Target, a bacterial Fic family protein: MSEKRELKETLLFEKNHRIHGGIYHKMQVDFAYNSNHIEGSRLTHEQTCYIFETQSVDGAVFVNDVFETANHFRCLDWVLDTISEPLSEEYVKQMHRILKAGLMTQQNPEVVIGDYKKYANVVGGIETAKPGEVSAQMAQLLQTYQNLQQPDFYEIAWFHMAFEKIHPFYDGNGRVGRLLLLKMCLENDIVPFYINSESKMFYYAGLKEWQTQGKPNRLLDVFLSMQDDMKAVLDYFEIDYDHTETTASTLAEQHKKWKL

Starting nanobody (residues numbered sequentially along the chain): QVQLVESGGGLVQAGGSLRLSCAASGFRLYLHTIAWFRRAPGKEREFVAYISAGDGSTEYTDSVKGRFTISRDHAKNTVSLQMNSLRPEDTAVYYCAKEIKIFGETHYYWGQGTRVTVSA

A model of the two together, with the target as the first chain:
């Protein structure tokens, strides 16, 4: 009676068989709710769950909040179907196309869907990559990742920090970056995680500290804490995973010479 | 999964005080809702107190209100239960627990417990 289930196989099985009440259902709802809520969605967790289960809404809601939720569900499905495909600029751009599909964008000529931004911006008081520099910086980021033999937790976290610093799209960078975290975790057999909305300010502070001061510990603390919550969920569903423990300080010390 | 480790239990006379501590390595306790439960001899585990993730709001069971205080220390990565004016009926094994929610149901991941004995 020992059934040690593997996470990727279980996610694909439950998705393809439309199984509710398992890890796939929980991840779809929780990833969509928390990632969209960080970006200002006003839908509740209950409303997100209802949309997933019924493909309908109850009550008055903002239309783009619903579209963003449905797009997140479709994008996560696409990630699961494409775990084996290597990351590329086209993969990243396709993720943006799926996430931004069909939104009601009123009188916004700056909207560029599925391609890099055309206008400069500032995020959290930090200058991001200029539009003319985005393609070169994204190509370098992806090549750095592709040259890693076995990307580990620190390197995946570093990629996320660097991706958000580049800020390649006009909008949607947060959602794309967090789904890329999921993709990178799954393709490397690392337990995935989402940032709960209650940790938003700690997450942003961690990004800023790493981007401006080279100090990774705060972001790594947030990521490790969110991953521990996912490990508890995997235990509940009797899904096997690597039980090796680490700390932000241990990871930072092991990667001390890594300068990007 | 990182384990929660309780400490600070012991023998104390009625009217005395104890401070229990819950620690973890590898994740930050203030990012999680942490609760204390207790199990008296021959009884079921019962809720004592919790401290919420993020804003740190607290809740206590009625029998300990005004006597017990739950708090957290970010620098030490601990959650503590200060127990004052202890009574013999507070005798129990005290457990620290991390809360998770699965489809609206609350589940707890438990530490090993620390024994508190309050003598008359």
């Amino acid at each position: 009676m020992s059934e040690k289930r593997e996470l990727k196989e279980t996610l694909l099985f439950e998705k393809n068989h439309r199984i509710h009440g398992g890890i796939y259902h929980k991840m779809q709802v929780d990833f969509a709710y928390n990632s969209n809520h960080i970006e200002g969605s006003r839908l509740t967790h209950e409303q997100t769950c209802y949309i997933f289960e019924t493909q309908s809404v109850d009550g008055a809601v903002f239309v783009n909040d619903v579209f963003e939720t449905a797009n997140h569900f479709r994008c996560l499905d696409w990630v699961l179907d494409t775990i084996s495909e290597p990351l590329s600029e086209e993969y990243v751009k396709q993720m943006h196309r799926i996430l931004k599909a069909g939104l009601m964008t009123q009188q916004n000529p700056e909207v560029v869907i599925g391609d890099y931004k055309k206008y400069a911006n500032v995020v959290g008081g930090i200058e991001t990559a200029k539009p003319g520099e985005v393609s070169a910086q994204m190509a370098q980021l992806l090549q750095t990742y592709q040259n890693l033999q076995q990307p580990d937790f620190y390197e995946i976290a570093w990629f996320h920090m660097a991706f958000e610093k580049i800020h390649p799209f006009y909008d949607g960078n947060g959602r794309v970056g967090r789904l890329l975290l999921l993709k990178m975790c799954l393709e490397n057999d690392i337990v995935p995680f989402y940032i709960n909305s209650e940790s938003k300010m700690f997450y942003y502070a961690g990004l800023k500290e790493w981007q401006t001061q080279g100090k990774p510990n705060r972001l790594l603390d947030v990521f490790l804490s969110m991953q521990d919550d996912m490990k508890a969920v995997l235990d509940y569903f009797e899904i096997d995973y690597d039980h090796t423990e680490t700390t932000a300080s241990t990871l930072a010390e092991q990667h001390k010479k890594w300068k990007l | 999964q990182v384990q929660l480790v309780e400490s600070g239990g012991g023998l104390v006379q009625a009217g005395g005080s104890l401070r229990l501590s819950c620690a973890a390595s590898g994740f930050r306790l203030y990012l999680h809702t942490i609760a204390w439960f207790r199990r008296a001899p021959g009884k079921e585990r019962e809720f004592v107190a919790y401290i919420s993730a993020g804003d740190g709001s607290t809740e206590y069971t009625d029998s300990v209100k005004g006597r017990f205080t739950i708090s957290r220390d970010h620098a030490k990565n601990t959650v503590s239960l200060q127990m004052n004016s202890l009574r013999p009926e507070d005798t129990a094994v005290y457990y620290c627990a991390k809360e998770i929610k699965i489809f609206g149901e609350t589940h707890y991941y438990w530490g090993q417990g620390t024994r508190v004995t309050v003598s008359a």

All structures and all changes in affinity described here were computed rather than measured.

## Variant 1: position 101

Bearing the K to Q substitution at position 101, the binder was predicted to bind much less strongly than its parent, the starting design. Binder K101, in CDR3, had formed a backbone hydrogen bond with target K26, whereas the variant could not be placed reliably on the target. Glutamine retains the same backbone, so the lysine's charge or its influence on loop shape may have mattered.

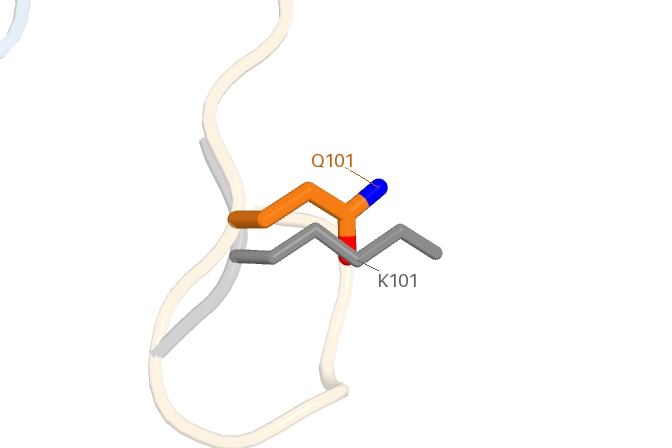
K to Q at binder position 101, with no target residue near enough to draw; close-ups show the old side chain in gray, the new one in orange and any target residues in blue. Dashes in these pictures mark polar contacts in a single prediction; the description keeps to bonds found in a majority of the models.

## Variant 2: positions 28 and 107

Following R to I at position 28 and H to Y at position 107, predicted affinity fell sharply relative to the parent. In CDR1, R28 had rested against target D221 and made a backbone hydrogen bond to target S225, while H107 in CDR3 had contacted target Y236. No dependable binding mode emerged for the variant. Isoleucine removed a positive charge beside an aspartate and tyrosine enlarged an interface ring, but their effects could not be separated.

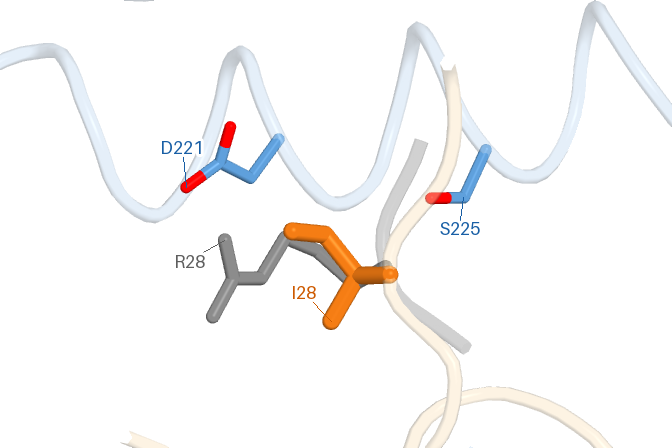
R to I at binder position 28, with target D221 and S225.

## Variant 3: positions 30 and 31

For Y to W at position 30 with L to F at position 31, the predictions pointed to a large loss of affinity. Both original CDR1 residues had lain against target F202, and L31 had also met target V222 and S225. The variant's placement was uncertain. Two larger side chains may have crowded this partly hydrophobic patch, although neither was examined alone.

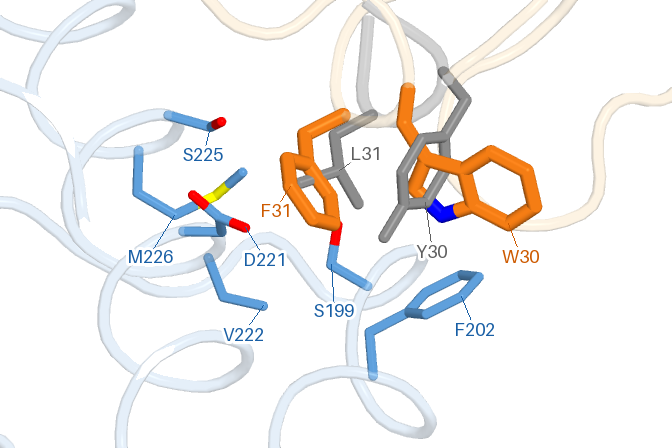
Y to W at binder position 30 and L to F at position 31, with target residues including F202, V222 and S225.

## Variant 4: position 107

H to L at position 107 was predicted to be much worse for binding. The parent's histidine had contacted target Y236, and the leucine variant gave no trustworthy model of the complex. Because this substitution stood alone, it suggested that the flat, polar imidazole supplied something that a branched aliphatic group could not.

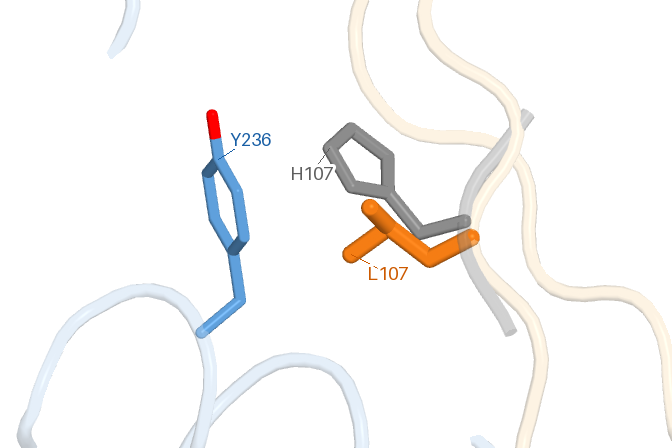
H to L at binder position 107, with target Y236.

## Variant 5: position 109

Y to F was introduced at position 109, and computed affinity worsened greatly. In the parent, this CDR3 tyrosine had leaned on target A232 and D235 and hydrogen-bonded to the target backbone at A232 and Y236. The variant had no well-defined position on the target. Phenylalanine lacks only the hydroxyl, which suggested that those hydrogen bonds mattered in the starting design.

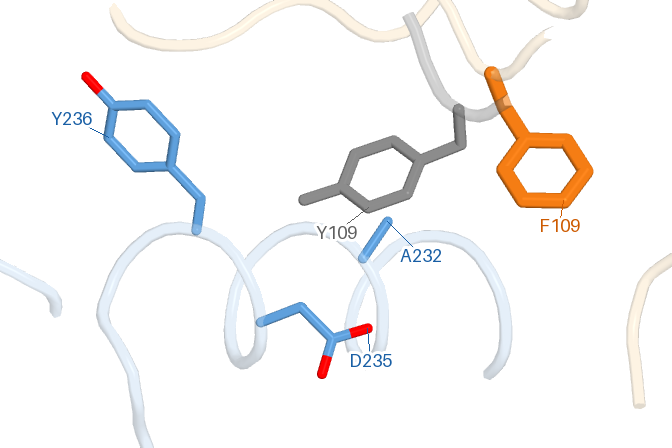
Y to F at binder position 109, with target A232, D235 and Y236.

## Variant 6: position 31

With L to Y at position 31, the binder was expected to bind far less strongly than the parent, still the starting design. Leucine had fitted among target F202, V222 and S225, but the tyrosine's contacts could not be assigned with confidence. A rigid, larger ring plausibly fitted this site poorly, in keeping with variant 3.

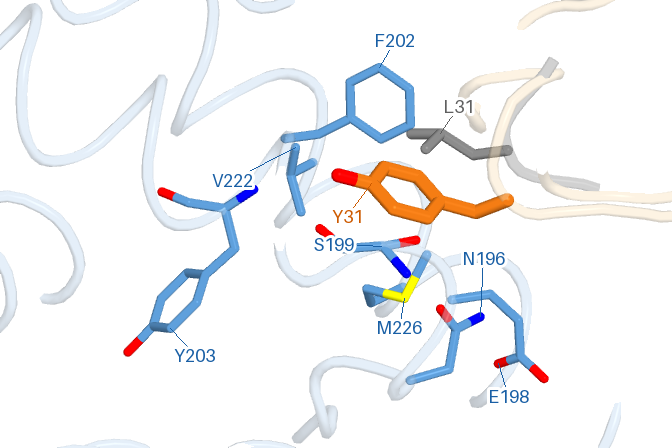
L to Y at binder position 31, with the variant overlaid on the parent's pose, near target residues including F202, Y203, V222 and M226.

## Variant 7: positions 28 and 99

After R to K at position 28 and E to R at position 99, predicted affinity increased relative to the parent. Binder K28 preserved the positive charge, the contact with target D221 and the backbone hydrogen bond to target S225. Position 99, in CDR3, had no persistent target contact before or after, so the contacts did not explain the gain. A more positive binder may have suited the acidic target surface, but neither substitution was isolated. This variant became the parent.

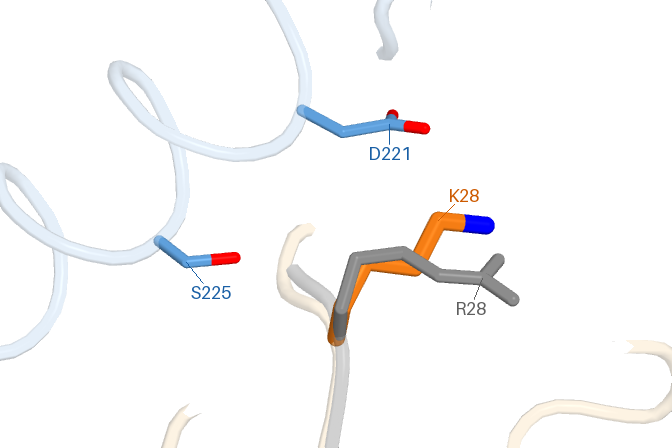
R to K at binder position 28, with target D221 and S225.

## Variant 8: positions 104 and 109

For G to S at position 104 with Y to V at position 109, the calculations indicated a gain in affinity. Position 104, in CDR3, engaged the target steadily in neither form. Binder Y109 had already lost its stable target contacts in this parent, which may explain why it could now be replaced, and V109 only grazed target A232.

Elsewhere, binder V2 gained a backbone hydrogen bond to target E245 and binder I102 reached target V233, while binder F103 lost contact with target F237. CDR3 may have settled differently, although neither substitution could be credited alone. Both were carried into the new parent.

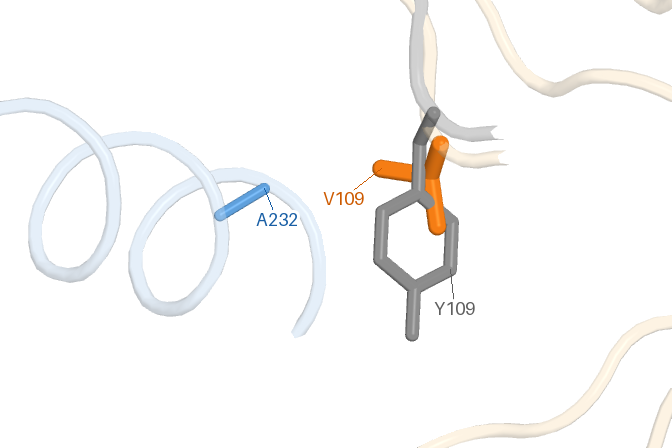
Y to V at binder position 109, with target A232.

## Variant 9: positions 27 and 103

F to H at position 27 with F to S at position 103 was predicted to be worse for binding. In CDR1, H27 kept the contacts with target S225 and D228 and added a hydrogen bond to D228. In CDR3, F103 had covered target G21, H25 and K26, whereas serine merely brushed G21 and K26. The binder's N terminus also rearranged, gaining contacts with target D228, K231 and A232 but losing its bond to E245. Loss of the aromatic surface at position 103 was a plausible but unisolated cause.

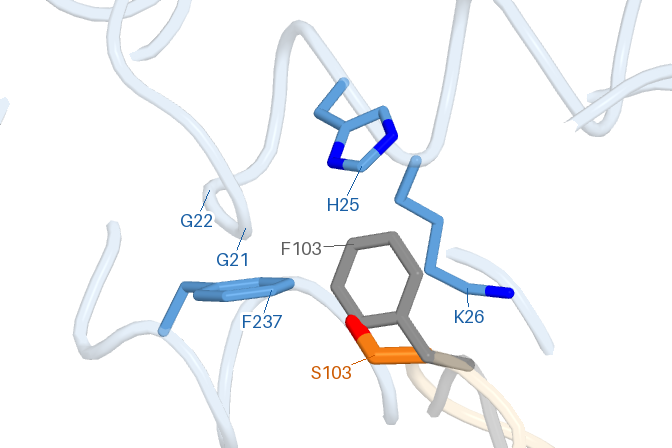
F to S at binder position 103, with target G21, G22, H25, K26 and F237.

## Variant 10: position 26

G to W was introduced at position 26, and modelled affinity was essentially maintained. This CDR1 glycine had only skimmed target L224 and T246, whereas tryptophan lay against target E245. Binder L31 and A53 gained contacts with target S199 and E198, respectively, but binder V2 lost its backbone hydrogen bond to target E245. These changes may have offset one another, and the parent was retained.

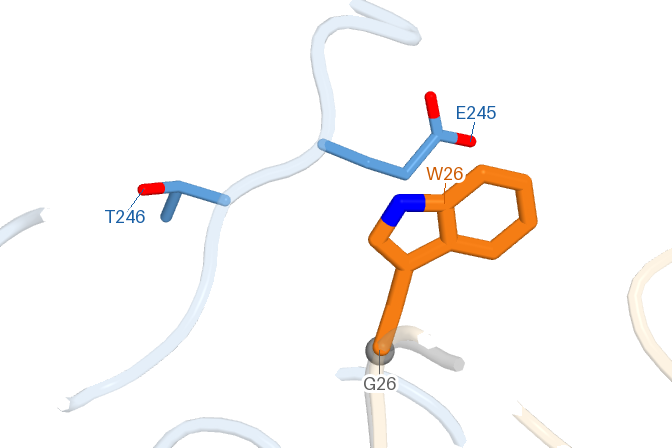
G to W at binder position 26, with target E245 and T246.

## Variant 11: positions 31 and 107

Bearing L to Y at position 31 and H to L at position 107, the binder was predicted to bind much less strongly. Y31 kept the contacts with target F202, V222 and S225 and added M226, while L107 kept target Y236 and added A232. Binder E105 gained a hydrogen bond to target Y236, and binder I100 lost contact with target A232. The contacts alone did not account for so large a decline, but each substitution had also been strongly unfavorable by itself in the starting design. Touching more residues evidently did not ensure a better fit.

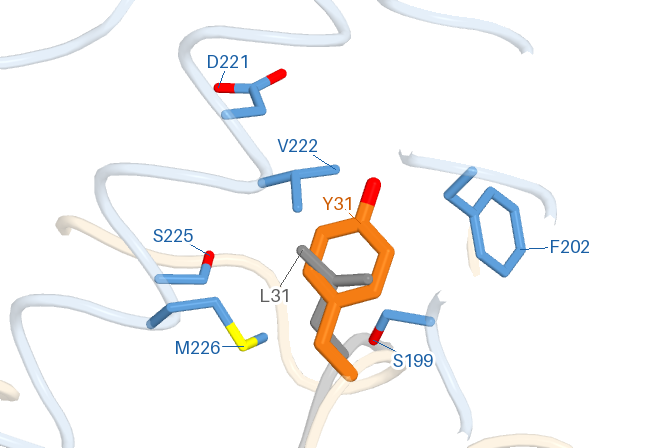
L to Y at binder position 31, with target residues including F202, V222, S225 and M226.

## Variant 12: positions 27 and 31

Following F to Y at position 27 and L to A at position 31, computed affinity decreased relative to the parent. Y27 retained the contacts with target S225 and D228. A31 made a backbone hydrogen bond to target N196 but gave up leucine's packing against target F202, V222 and S225. Binder K28 gained a salt bridge to target D221, and binder A53 met target E198. Alanine may have left the hydrophobic site underfilled, although a contribution from Y27 could not be excluded.

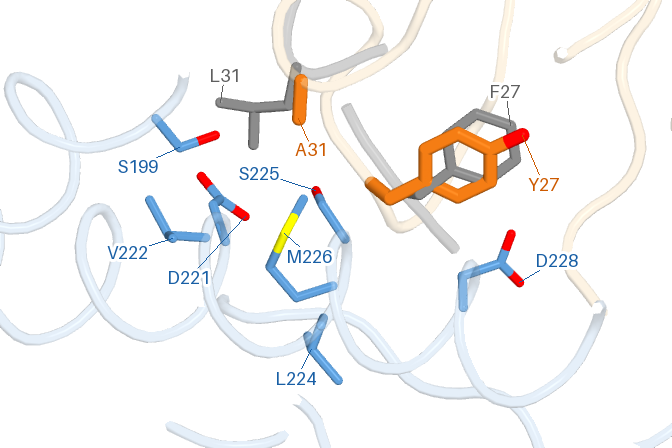
F to Y at binder position 27 and L to A at position 31, with target residues including V222, S225 and D228.

## Variant 13: positions 30 and 54

For Y to R at position 30 with G to F at position 54, the predictions indicated a large loss of affinity. R30 exchanged tyrosine's contact with target F202 for a salt bridge to target D221. In CDR2, G54 had scarcely reached target E198, whereas F54 pressed against target E198, S199 and F202. The binder shifted as a whole: despite new contacts from its G26 and L31, its F27 and K28 no longer packed against target S225 and D221, respectively. The new interactions may have come at the expense of the original CDR1 arrangement.

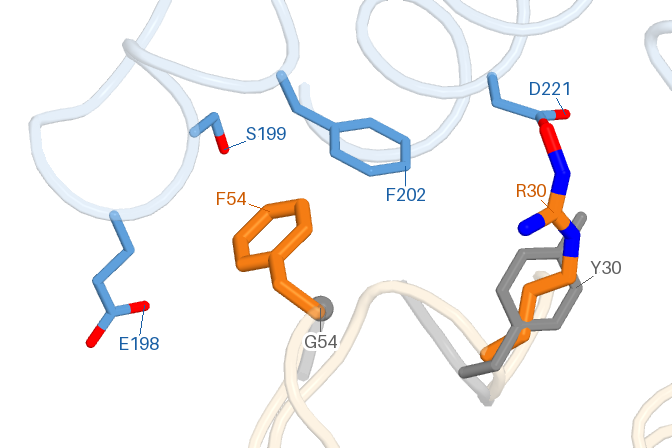
Y to R at binder position 30 and G to F at position 54, with the parent overlaid on the new pose, beside target E198, S199, F202 and D221.

## Variant 14: position 27

F to V at position 27 was predicted to be better for binding. Valine preserved the contacts with target S225 and D228, and binder V2, in the framework, gained a backbone hydrogen bond to target D228. The ring thus appeared dispensable, and the smaller side chain may have let the N terminus approach the target helix. This substitution was carried forward.

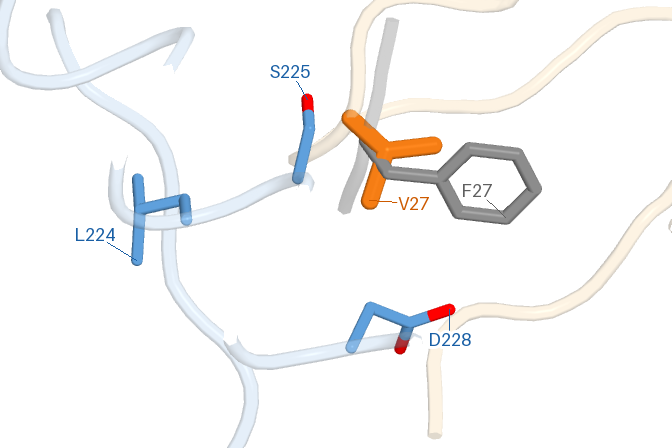
F to V at binder position 27, with target L224, S225 and D228.

## Final design and interface preferences

Variant 14 was the best design overall: QVQLVESGGGLVQAGGSLRLSCAASGVKLYLHTIAWFRRAPGKEREFVAYISAGDGSTEYTDSVKGRFTISRDHAKNTVSLQMNSLRPEDTAVYYCAKRIKIFSETHYVWGQGTRVTVSA

It combined F to V at position 27, R to K at position 28, E to R at position 99, G to S at position 104 and Y to V at position 109. Its interface was modelled with confidence, and its predicted binding was far better than that of the starting design.

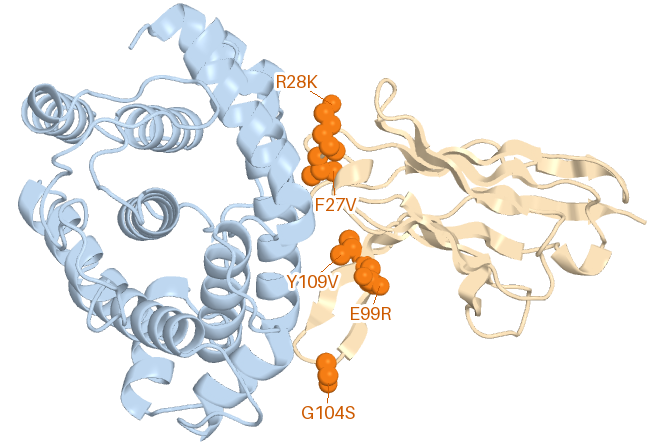
The final complex, with the target in pale blue, the binder in pale orange and side chains that differ from the start as orange spheres.

The predictions favored a binder whose CDR1 fitted closely against the target helix bearing D221, S225 and D228. This meant a compact valine at position 27, a positive residue at 28 beside target D221, and tyrosine at 30 with leucine at 31 against target F202. Binder H32 hydrogen-bonded to target D229, binder K98 formed salt bridges with target D228 and D229, and binder I100 and I102 supplied hydrophobic contacts around target A232 to F237, although none of these four was varied. Elsewhere in CDR3, the favored designs kept lysine at 101, phenylalanine at 103 against target G21, H25 and K26, and histidine at 107 against target Y236.

The clearest changes to avoid were tyrosine at 31, glutamine at 101, leucine at 107 and removal of the hydroxyl at 109 while that tyrosine was bonded to the target. Shrinking positions 31 or 103, replacing Y30 and adding bulk at 54 were also disfavored, but only in paired substitutions. Overall, the predictions favored preserving the fit of the central side chains over adding contacts with larger ones.